Editing a minibinder against a Paraburkholderia nemoris helix-turn-helix transcriptional regulator

Target sequence: MSGSKRAVNRALMYEHTRSYVRSNLQEGGLSPEGVIESPGLSRSTIYRLFEHDGGLGAYIRQLRLRAAADDLVRFPKTAIKDIGYSVGFNSASHFTRAFRDAYEITPQELRLNSYRYLHAEQR

Starting binder sequence, the first reference: MTRRRRLFRRYRRFVRRLKRRLRRSGGKSKRRKLSERIFRAVALFAAYNSGSISDEQFAAALAALEADADDDDDDDDDDDRAA

Structure prediction before any mutation:
């Protein structure tokens, strides 16, 4: 029972930490230290919880890129650089490179593929 | 090499293949299918990278997308998705 309770508590901590990060993506206070303060986690525990993600910083980046992918489709007339800024990147070139490194396509390519899908439906 | 890196390489190879097919495709129906598959692959990988699904769930879903894309390459004249 105690080992099972520890596993449940770890799962809850992981999920709460993920939820906190998702809710605060746009804030300047999003840092490992801010995350640790909230649920009473240690640095070593955060490293273990996010090891599969490549670290908390990598997780934050992937959430920002996920939000950008959604926004590229939802707001097709918004400039790609402005999508990057809105999800927390501080340079357009950093955003484009991070997006391509993560997804193997550029933000422009993703948007174009979503447009082809929608235009094929119309025409 | 780690399982995560291996799965990323497989994903990259698949997306590159779809992009090549899209460049070669002239038909609107085939281009729409390819664009949808690229979009779904990216969405699937985004879920994997954000921690929403496991290595095994991602591998299984990617395999399904790969199989569907292979059938599409052979089924140009028999498109059951046209309905």
């Amino acid at each position: 029972m105690s080992g099972s309770k520890r596993a449940v508590n770890r799962a809850l901590m992981y999920e709460h930490t993920r939820s906190y990060v998702r809710s605060n993506l746009q804030e300047g206070g999003l840092s490992p230290e801010g995350v640790i303060e909230s649920p009473g986690l240690s640095r070593s525990t955060i490293y273990r919880l996010f090891e599969h993600d490549g670290g908390l910083g990598a997780y934050i980046r992937q959430l920002r890129l996920r939000a950008a992918a959604d926004d590229l489709v939802r707001f097709p007339k918004t400039a790609i650089k402005d999508i990057g800024y809105s999800v927390g990147f501080n340079s357009a070139s950093h955003f484009t490179r991070a997006f391509r490194d993560a997804y193997e396509i550029t933000p422009q390519e993703l948007r174009l593929n979503s447009y082809r899908y929608l235009h094929a439906e119309q025409r | 090499m780690t399982r995560r890196r291996r799965l990323f390489r497989r994903y990259r190879r698949f997306v590159r293949r779809l992009k090549r097919r899209l460049r070669r495709s002239g038909g609107k129906s085939k281009r729409r299918k390819l664009s949808e598959r690229i979009f779904r692959a990216v969405a699937l990988f985004a879920a994997y990278n954000s921690g929403s699904i496991s290595d095994e769930q991602f591998a299984a879903a990617l395999a399904a997308l790969e199989a569907d894309a292979d059938d599409d390459d052979d089924d140009d004249d028999d498109d059951d998705r046209a309905a």

Every structure and binding outcome here comes from computer prediction, and none is a measurement.

1. Ala46, in the binder's second helix, rests against target Tyr103. Could p.Ala46Arg cost the binder some of its grip on the target? Prediction: Yes, the grip loosens greatly. The variant cannot be placed on the target with confidence, so its contacts are unknown. A long, charged side chain probably does not fit where a methyl group sits against an aromatic ring. The reference keeps Ala46.

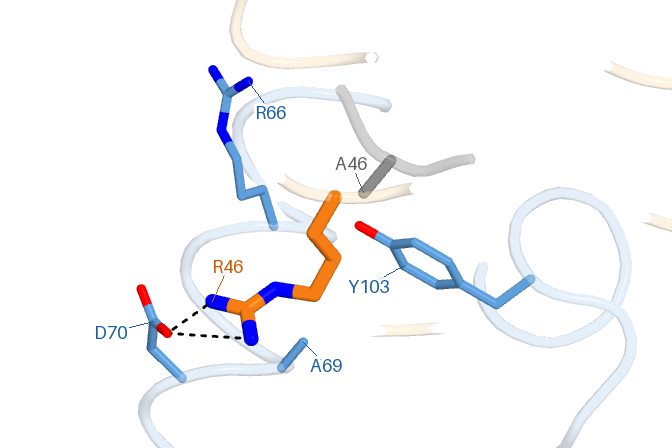
The site of p.Ala46Arg with target Arg66, Ala69, Asp70 and Tyr103, showing, as in all close-ups, the old side chain in gray, the new one in orange and target residues in blue. Dashes in these pictures mark polar contacts in a single prediction; a bond that most other predictions lack is treated as absent in the text.

2. Lys19, in the binder's first helix, forms a salt bridge with target Glu109, hydrogen-bonds to the backbone of Glu104 and touches Ile105. It also lies near the target's similarly charged Arg100. With p.Lys19Glu, is binding stronger or weaker? Prediction: Weaker. No reliable bound arrangement emerges. Glutamate cannot donate the hydrogen bond and would face a negative charge at Glu109, which likely outweighs any attraction to Arg100. Lys19 stays.

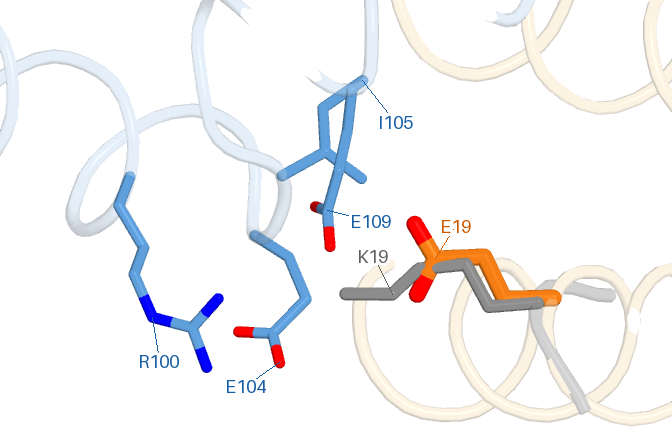
The p.Lys19Glu variant laid onto the reference's pose, beside target Arg100, Glu104, Ile105 and Glu109.

3. Glu36, in the binder's second helix, lies against target Tyr117. Does p.Glu36Lys help or hurt? Prediction: Hurts. The model leaves the variant's position uncertain. Glu36 has no salt bridge to the target to lose, so the contacts offer little explanation, though another positive charge may be unwelcome in a stretch already rich in lysine and arginine. The edit is dropped.

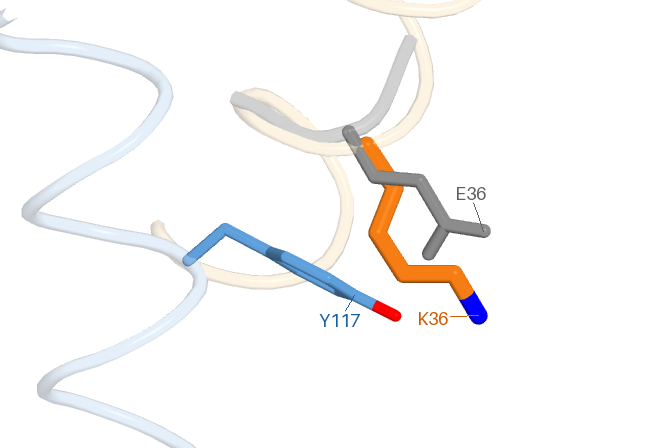
The p.Glu36Lys variant overlaid on the reference's pose, next to target Tyr117.

4. Gly51, in the loop after the binder's second helix, only grazes target Arg18. What is the binding outcome of p.Gly51Met? Prediction: An improvement. Met51 settles against target His52, Asp53 and Tyr59, and its backbone hydrogen-bonds to Arg18. Glycine has no side chain to offer this surface, so the gain plausibly comes from a long, flexible residue extending the interface. This variant becomes the reference.

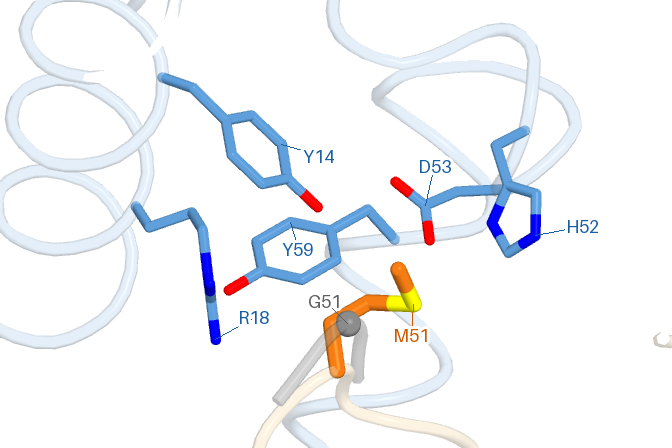
The site of p.Gly51Met among target Tyr14, Arg18, His52, Asp53 and Tyr59.

5. Arg5, early in the binder's first helix, has no lasting contact with the target. Does p.Arg5Glu damage binding? Prediction: It does; binding suffers severely. The variant finds no dependable placement, and direct contacts cannot say why. The charge reversal might disturb the binder's own fold or its longer-range electrostatics. The reference retains Arg5.

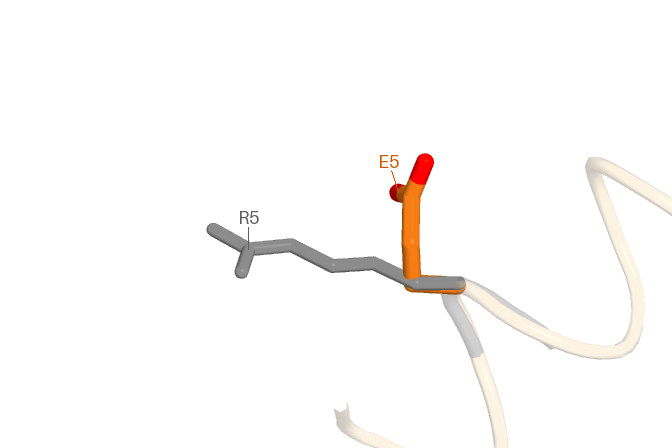
The p.Arg5Glu variant laid onto the reference's pose, with no target residue near enough to draw.

6. Phe39, midway along the binder's second helix, nestles among target Val73, Leu110, Ser114 and Tyr117. If the p.Phe39Ala variant were made, would it lose grip on the target? Prediction: Yes, its grip would loosen sharply. The modelled complex is too uncertain to read. Removing the ring presumably leaves a largely hydrophobic patch uncovered, because alanine is too short to reach across it. Phe39 remains.

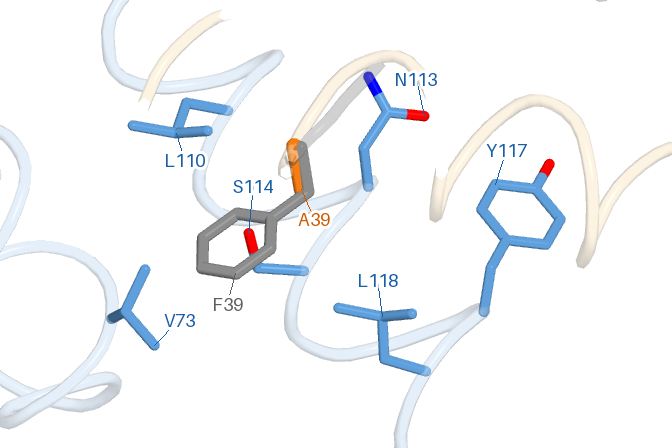
The site of p.Phe39Ala with target Val73, Leu110, Ser114 and Tyr117.

7. Ala43, one helical turn beyond binder Phe39, makes no consistent contact with the target. Could p.Ala43Phe cost the binder some of its grip? Prediction: No, the grip tightens. The new ring meets target Ala69, Asp70, Val73 and Leu110, while binder Phe39 gives up its own contact with Leu110. Phenylalanine seems to fill a mostly nonpolar space that alanine leaves open, burying more surface despite that trade. The new reference carries both Phe43 and Met51.

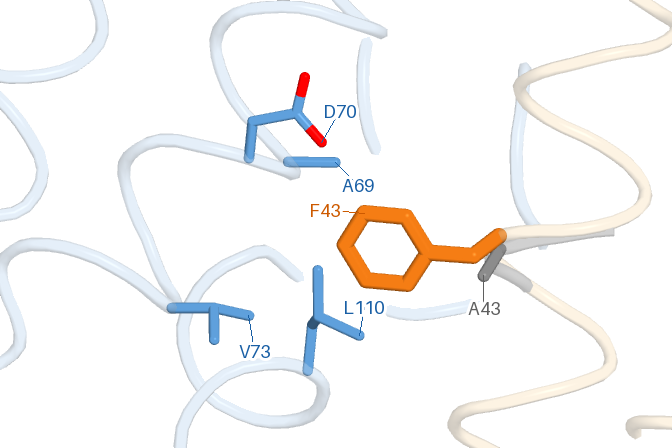
The site of p.Ala43Phe with target Ala69, Asp70, Val73 and Leu110.

8. In the binder's second helix, Lys28 has no regular partner on the target, and Ile38 touches target Asn113. With p.Lys28Gln and p.Ile38Leu together, is binding stronger or weaker? Prediction: Neither; about equal. Gln28 also stays clear of the target. Leu38 keeps Asn113 and adds target Ile105, and binder Met51 regains a contact with target His52 that had lapsed. Leucine probably does much the same job as its isomer, although the paired edits could mask each other. Neither is adopted.

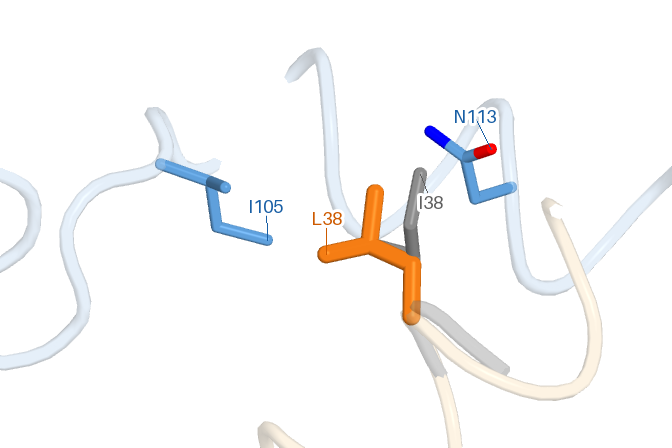
The p.Ile38Leu edit beside target Ile105 and Asn113.

9. Binder Lys28, still without a steady contact on the target, now changes alone. Does p.Lys28Glu help or hurt? Prediction: Neither. Glu28 does not engage the target either. Positive, neutral and negative side chains all appear tolerated here, which suggests an exposed position. Set beside variant 5, this shows that a lack of contacts does not tell us whether a charge can be reversed. The reference keeps Lys28.

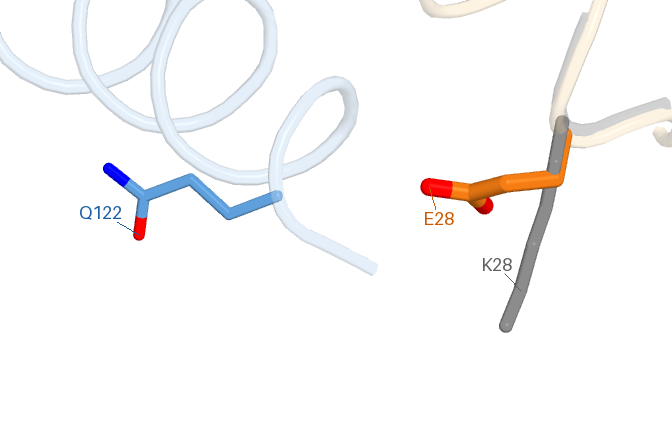
The site of p.Lys28Glu near target Gln122.

10. Tyr11, in the binder's first helix, leans on target Tyr103 and hydrogen-bonds to its backbone. Binder Phe43 covers target Ala69, Asp70, Val73 and Leu110. What is the binding outcome of p.Tyr11Phe combined with p.Phe43Ala? Prediction: A large reduction. No trustworthy complex is obtained. Reverting to Ala43 surrenders the ring added in variant 7, but that is unlikely to be the whole story. Variant 4 has a well-defined complex and differs from this one only in having Tyr11, which suggests that the tyrosine hydroxyl and its hydrogen bond matter too. Both edits are discarded.

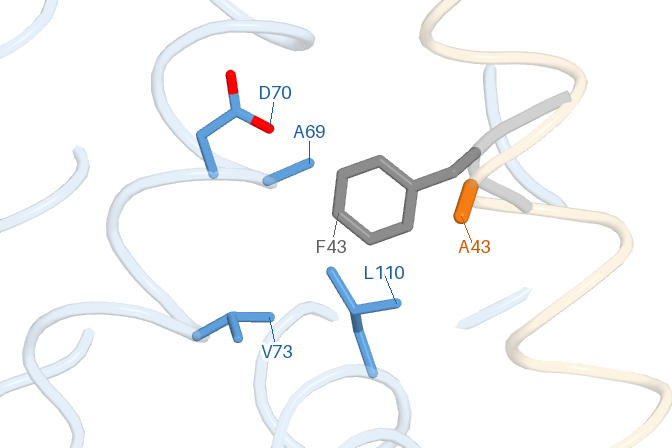
The p.Phe43Ala edit with target Ala69, Asp70, Val73 and Leu110.

11. Ser35, in the binder's second helix, hydrogen-bonds to target Asn113 and sits against both Asn113 and Arg116. Binder Phe39 now contacts target Val73, Ser114 and Tyr117. Does pairing p.Ser35Leu with p.Phe39Tyr damage binding? Prediction: It does; binding suffers. Both new residues keep the same neighbours, but Leu35 cannot make serine's hydrogen bond. Binder Ile38 also loses touch with target Asn113, and binder Lys28 comes near the positive charge of target Arg123. The missing hydrogen bond or the added hydroxyl at position 39 could be responsible, and this variant cannot separate them. The reference is unchanged.

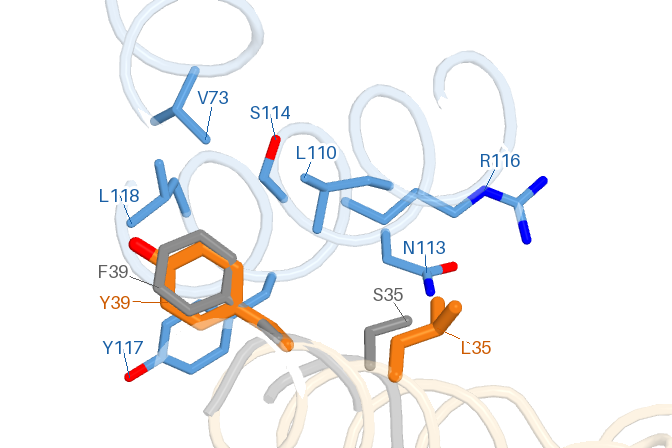
The p.Ser35Leu and p.Phe39Tyr edits with target Val73, Asn113, Ser114, Arg116 and Tyr117.

12. Arg32, in the binder's second helix, rests on target Ala120. If the p.Arg32Lys variant were made, would it lose grip on the target? Prediction: No, its grip would stay about the same. Lys32 reaches Ala120 as well. The contact apparently needs nothing specific to arginine, and lysine supplies a similar long chain with the same charge. Arg32 stays in the reference.

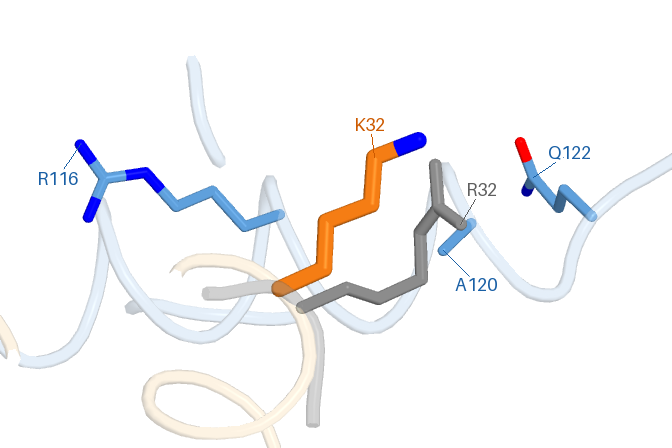
The site of p.Arg32Lys with target Arg116, Ala120 and Gln122.

13. Arg40, in the binder's second helix, just brushes target Tyr117. Could p.Arg40Ile cost the binder some of its grip? Prediction: Yes, the grip loosens substantially. Ile40 does press against target Asn113 and Tyr117, but the binder shifts on the target, and binder Ser50 no longer lies against target Arg66. A branched hydrophobic residue here may favor a different, poorer seating, so new local contacts need not mean a better interface. The edit is set aside.

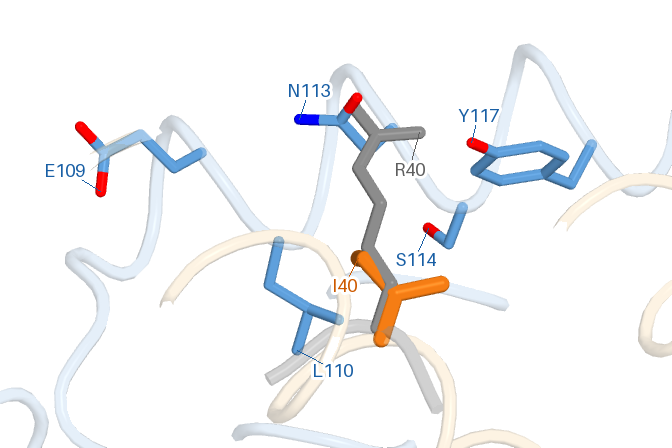
The site of p.Arg40Ile, with the reference binder laid onto the variant's pose, near target Leu110, Asn113, Ser114 and Tyr117.

14. The ring of binder Phe39 lies against target Val73, Ser114 and Tyr117. With p.Phe39Glu, is binding stronger or weaker? Prediction: Weaker. Glu39 touches target Leu110 and Ser114 and hydrogen-bonds to Ser114, but it loses Val73 and Tyr117. One polar bond probably cannot repay the lost ring and the cost of putting a charge on a nonpolar surface. Together with the alanine variant, this points to a need for hydrophobic bulk. The reference keeps Phe39.

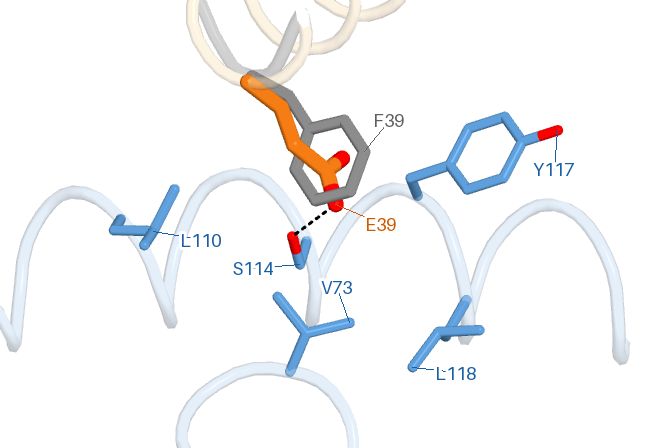
The site of p.Phe39Glu with target Val73, Leu110, Ser114 and Tyr117.

15. Ser50, at the end of the binder's second helix, touches and hydrogen-bonds to target Arg66. Binder Met51 lies on target Asp53 and Tyr59, with a backbone hydrogen bond to Arg18. Does p.Ser50Thr together with p.Met51Arg help or hurt? Prediction: Helps. Thr50 preserves the interactions with Arg66 and also meets target Gln62 and Leu63. Arg51 trades methionine's contacts for a salt bridge with target Asp53, packing and a hydrogen bond with Tyr14, and a hydrogen bond to the backbone of His52. Threonine adds a methyl while keeping a hydroxyl, and arginine matches methionine's reach with a tip suited to polar partners. Either or both could explain the gain. Both enter the reference.

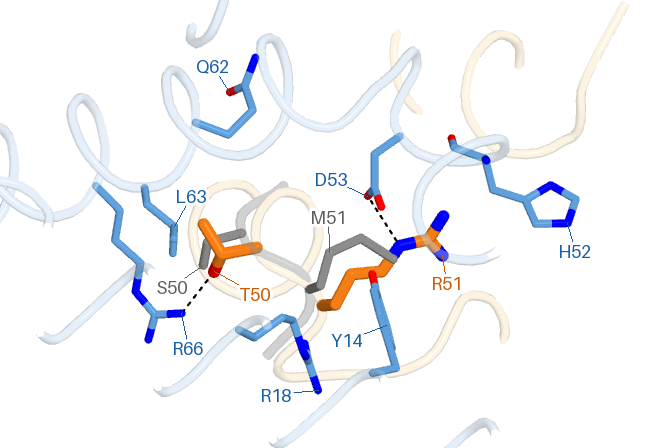
The p.Ser50Thr and p.Met51Arg edits with target Tyr14, His52, Asp53, Gln62, Leu63 and Arg66.

16. Arg31, in the binder's second helix, sits close to target Arg116, another positive charge. The binder's own Ala69, in its third helix, has no stable target contact. What is the binding outcome of p.Arg31Lys with p.Ala69Gly? Prediction: No meaningful shift. Lys31 leaves the like charges side by side, and Gly69 remains off the interface, so the target probably sees little difference. Neither edit is carried forward.

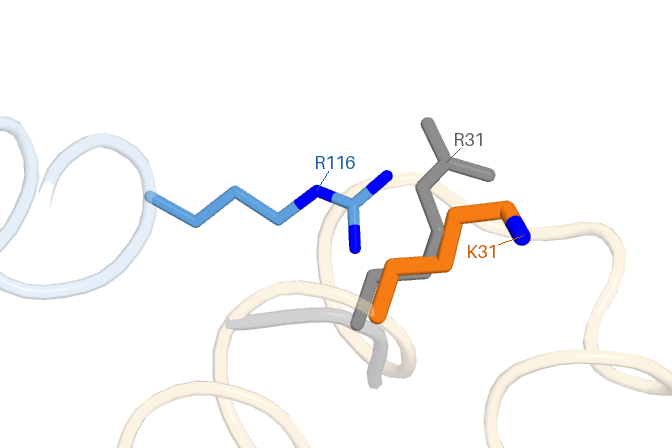
The p.Arg31Lys edit beside target Arg116.

The best design overall is variant 15, which differs from the start by p.Ala43Phe, p.Ser50Thr and p.Gly51Arg. It is predicted to bind far better than the starting binder, and its interface is modelled with confidence.

Its sequence: MTRRRRLFRRYRRFVRRLKRRLRRSGGKSKRRKLSERIFRAVFLFAAYNTRSISDEQFAAALAALEADADDDDDDDDDDDRAA

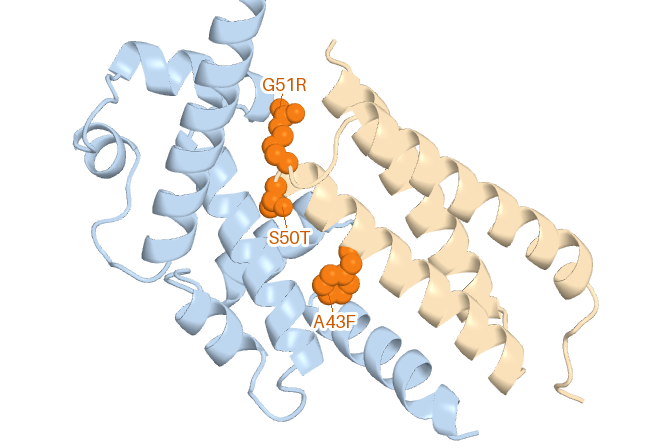
The whole final complex, with the target in pale blue, the binder in pale orange and the side chains that differ from the start as orange spheres.

What does this target want from a binder? The predictions favor a hydrophobic centre on the second helix, with phenylalanines at 39 and 43 covering the target surface around Val73, Leu110 and Tyr117. Beside them they favor small Ala46 against target Tyr103, which binder Val42 and Phe45 also touch, though neither was varied.

Around that centre, the predictions favor matched polar partners. From the first helix, binder Tyr11 hydrogen-bonds to the backbone of target Tyr103, and binder Lys19 pairs with target Glu109. Binder Ser35 offers a hydroxyl to target Asn113, although its contribution is not isolated. At the far end of the second helix, the best combination tried is a small hydroxyl-bearing Thr50 at target Arg66 and a long Arg51 reaching target Tyr14 and Asp53.

The modelled outcomes argue against arginine at binder position 46, a small or acidic residue at 39, isoleucine at 40, and charge reversals at 5, 19 and 36. The charge at 28 and conservative edits at 31, 32, 38 and 69 appear to matter little. The predicted gains come from reaching unused target surface with suitable chemistry while leaving the hydrophobic centre intact.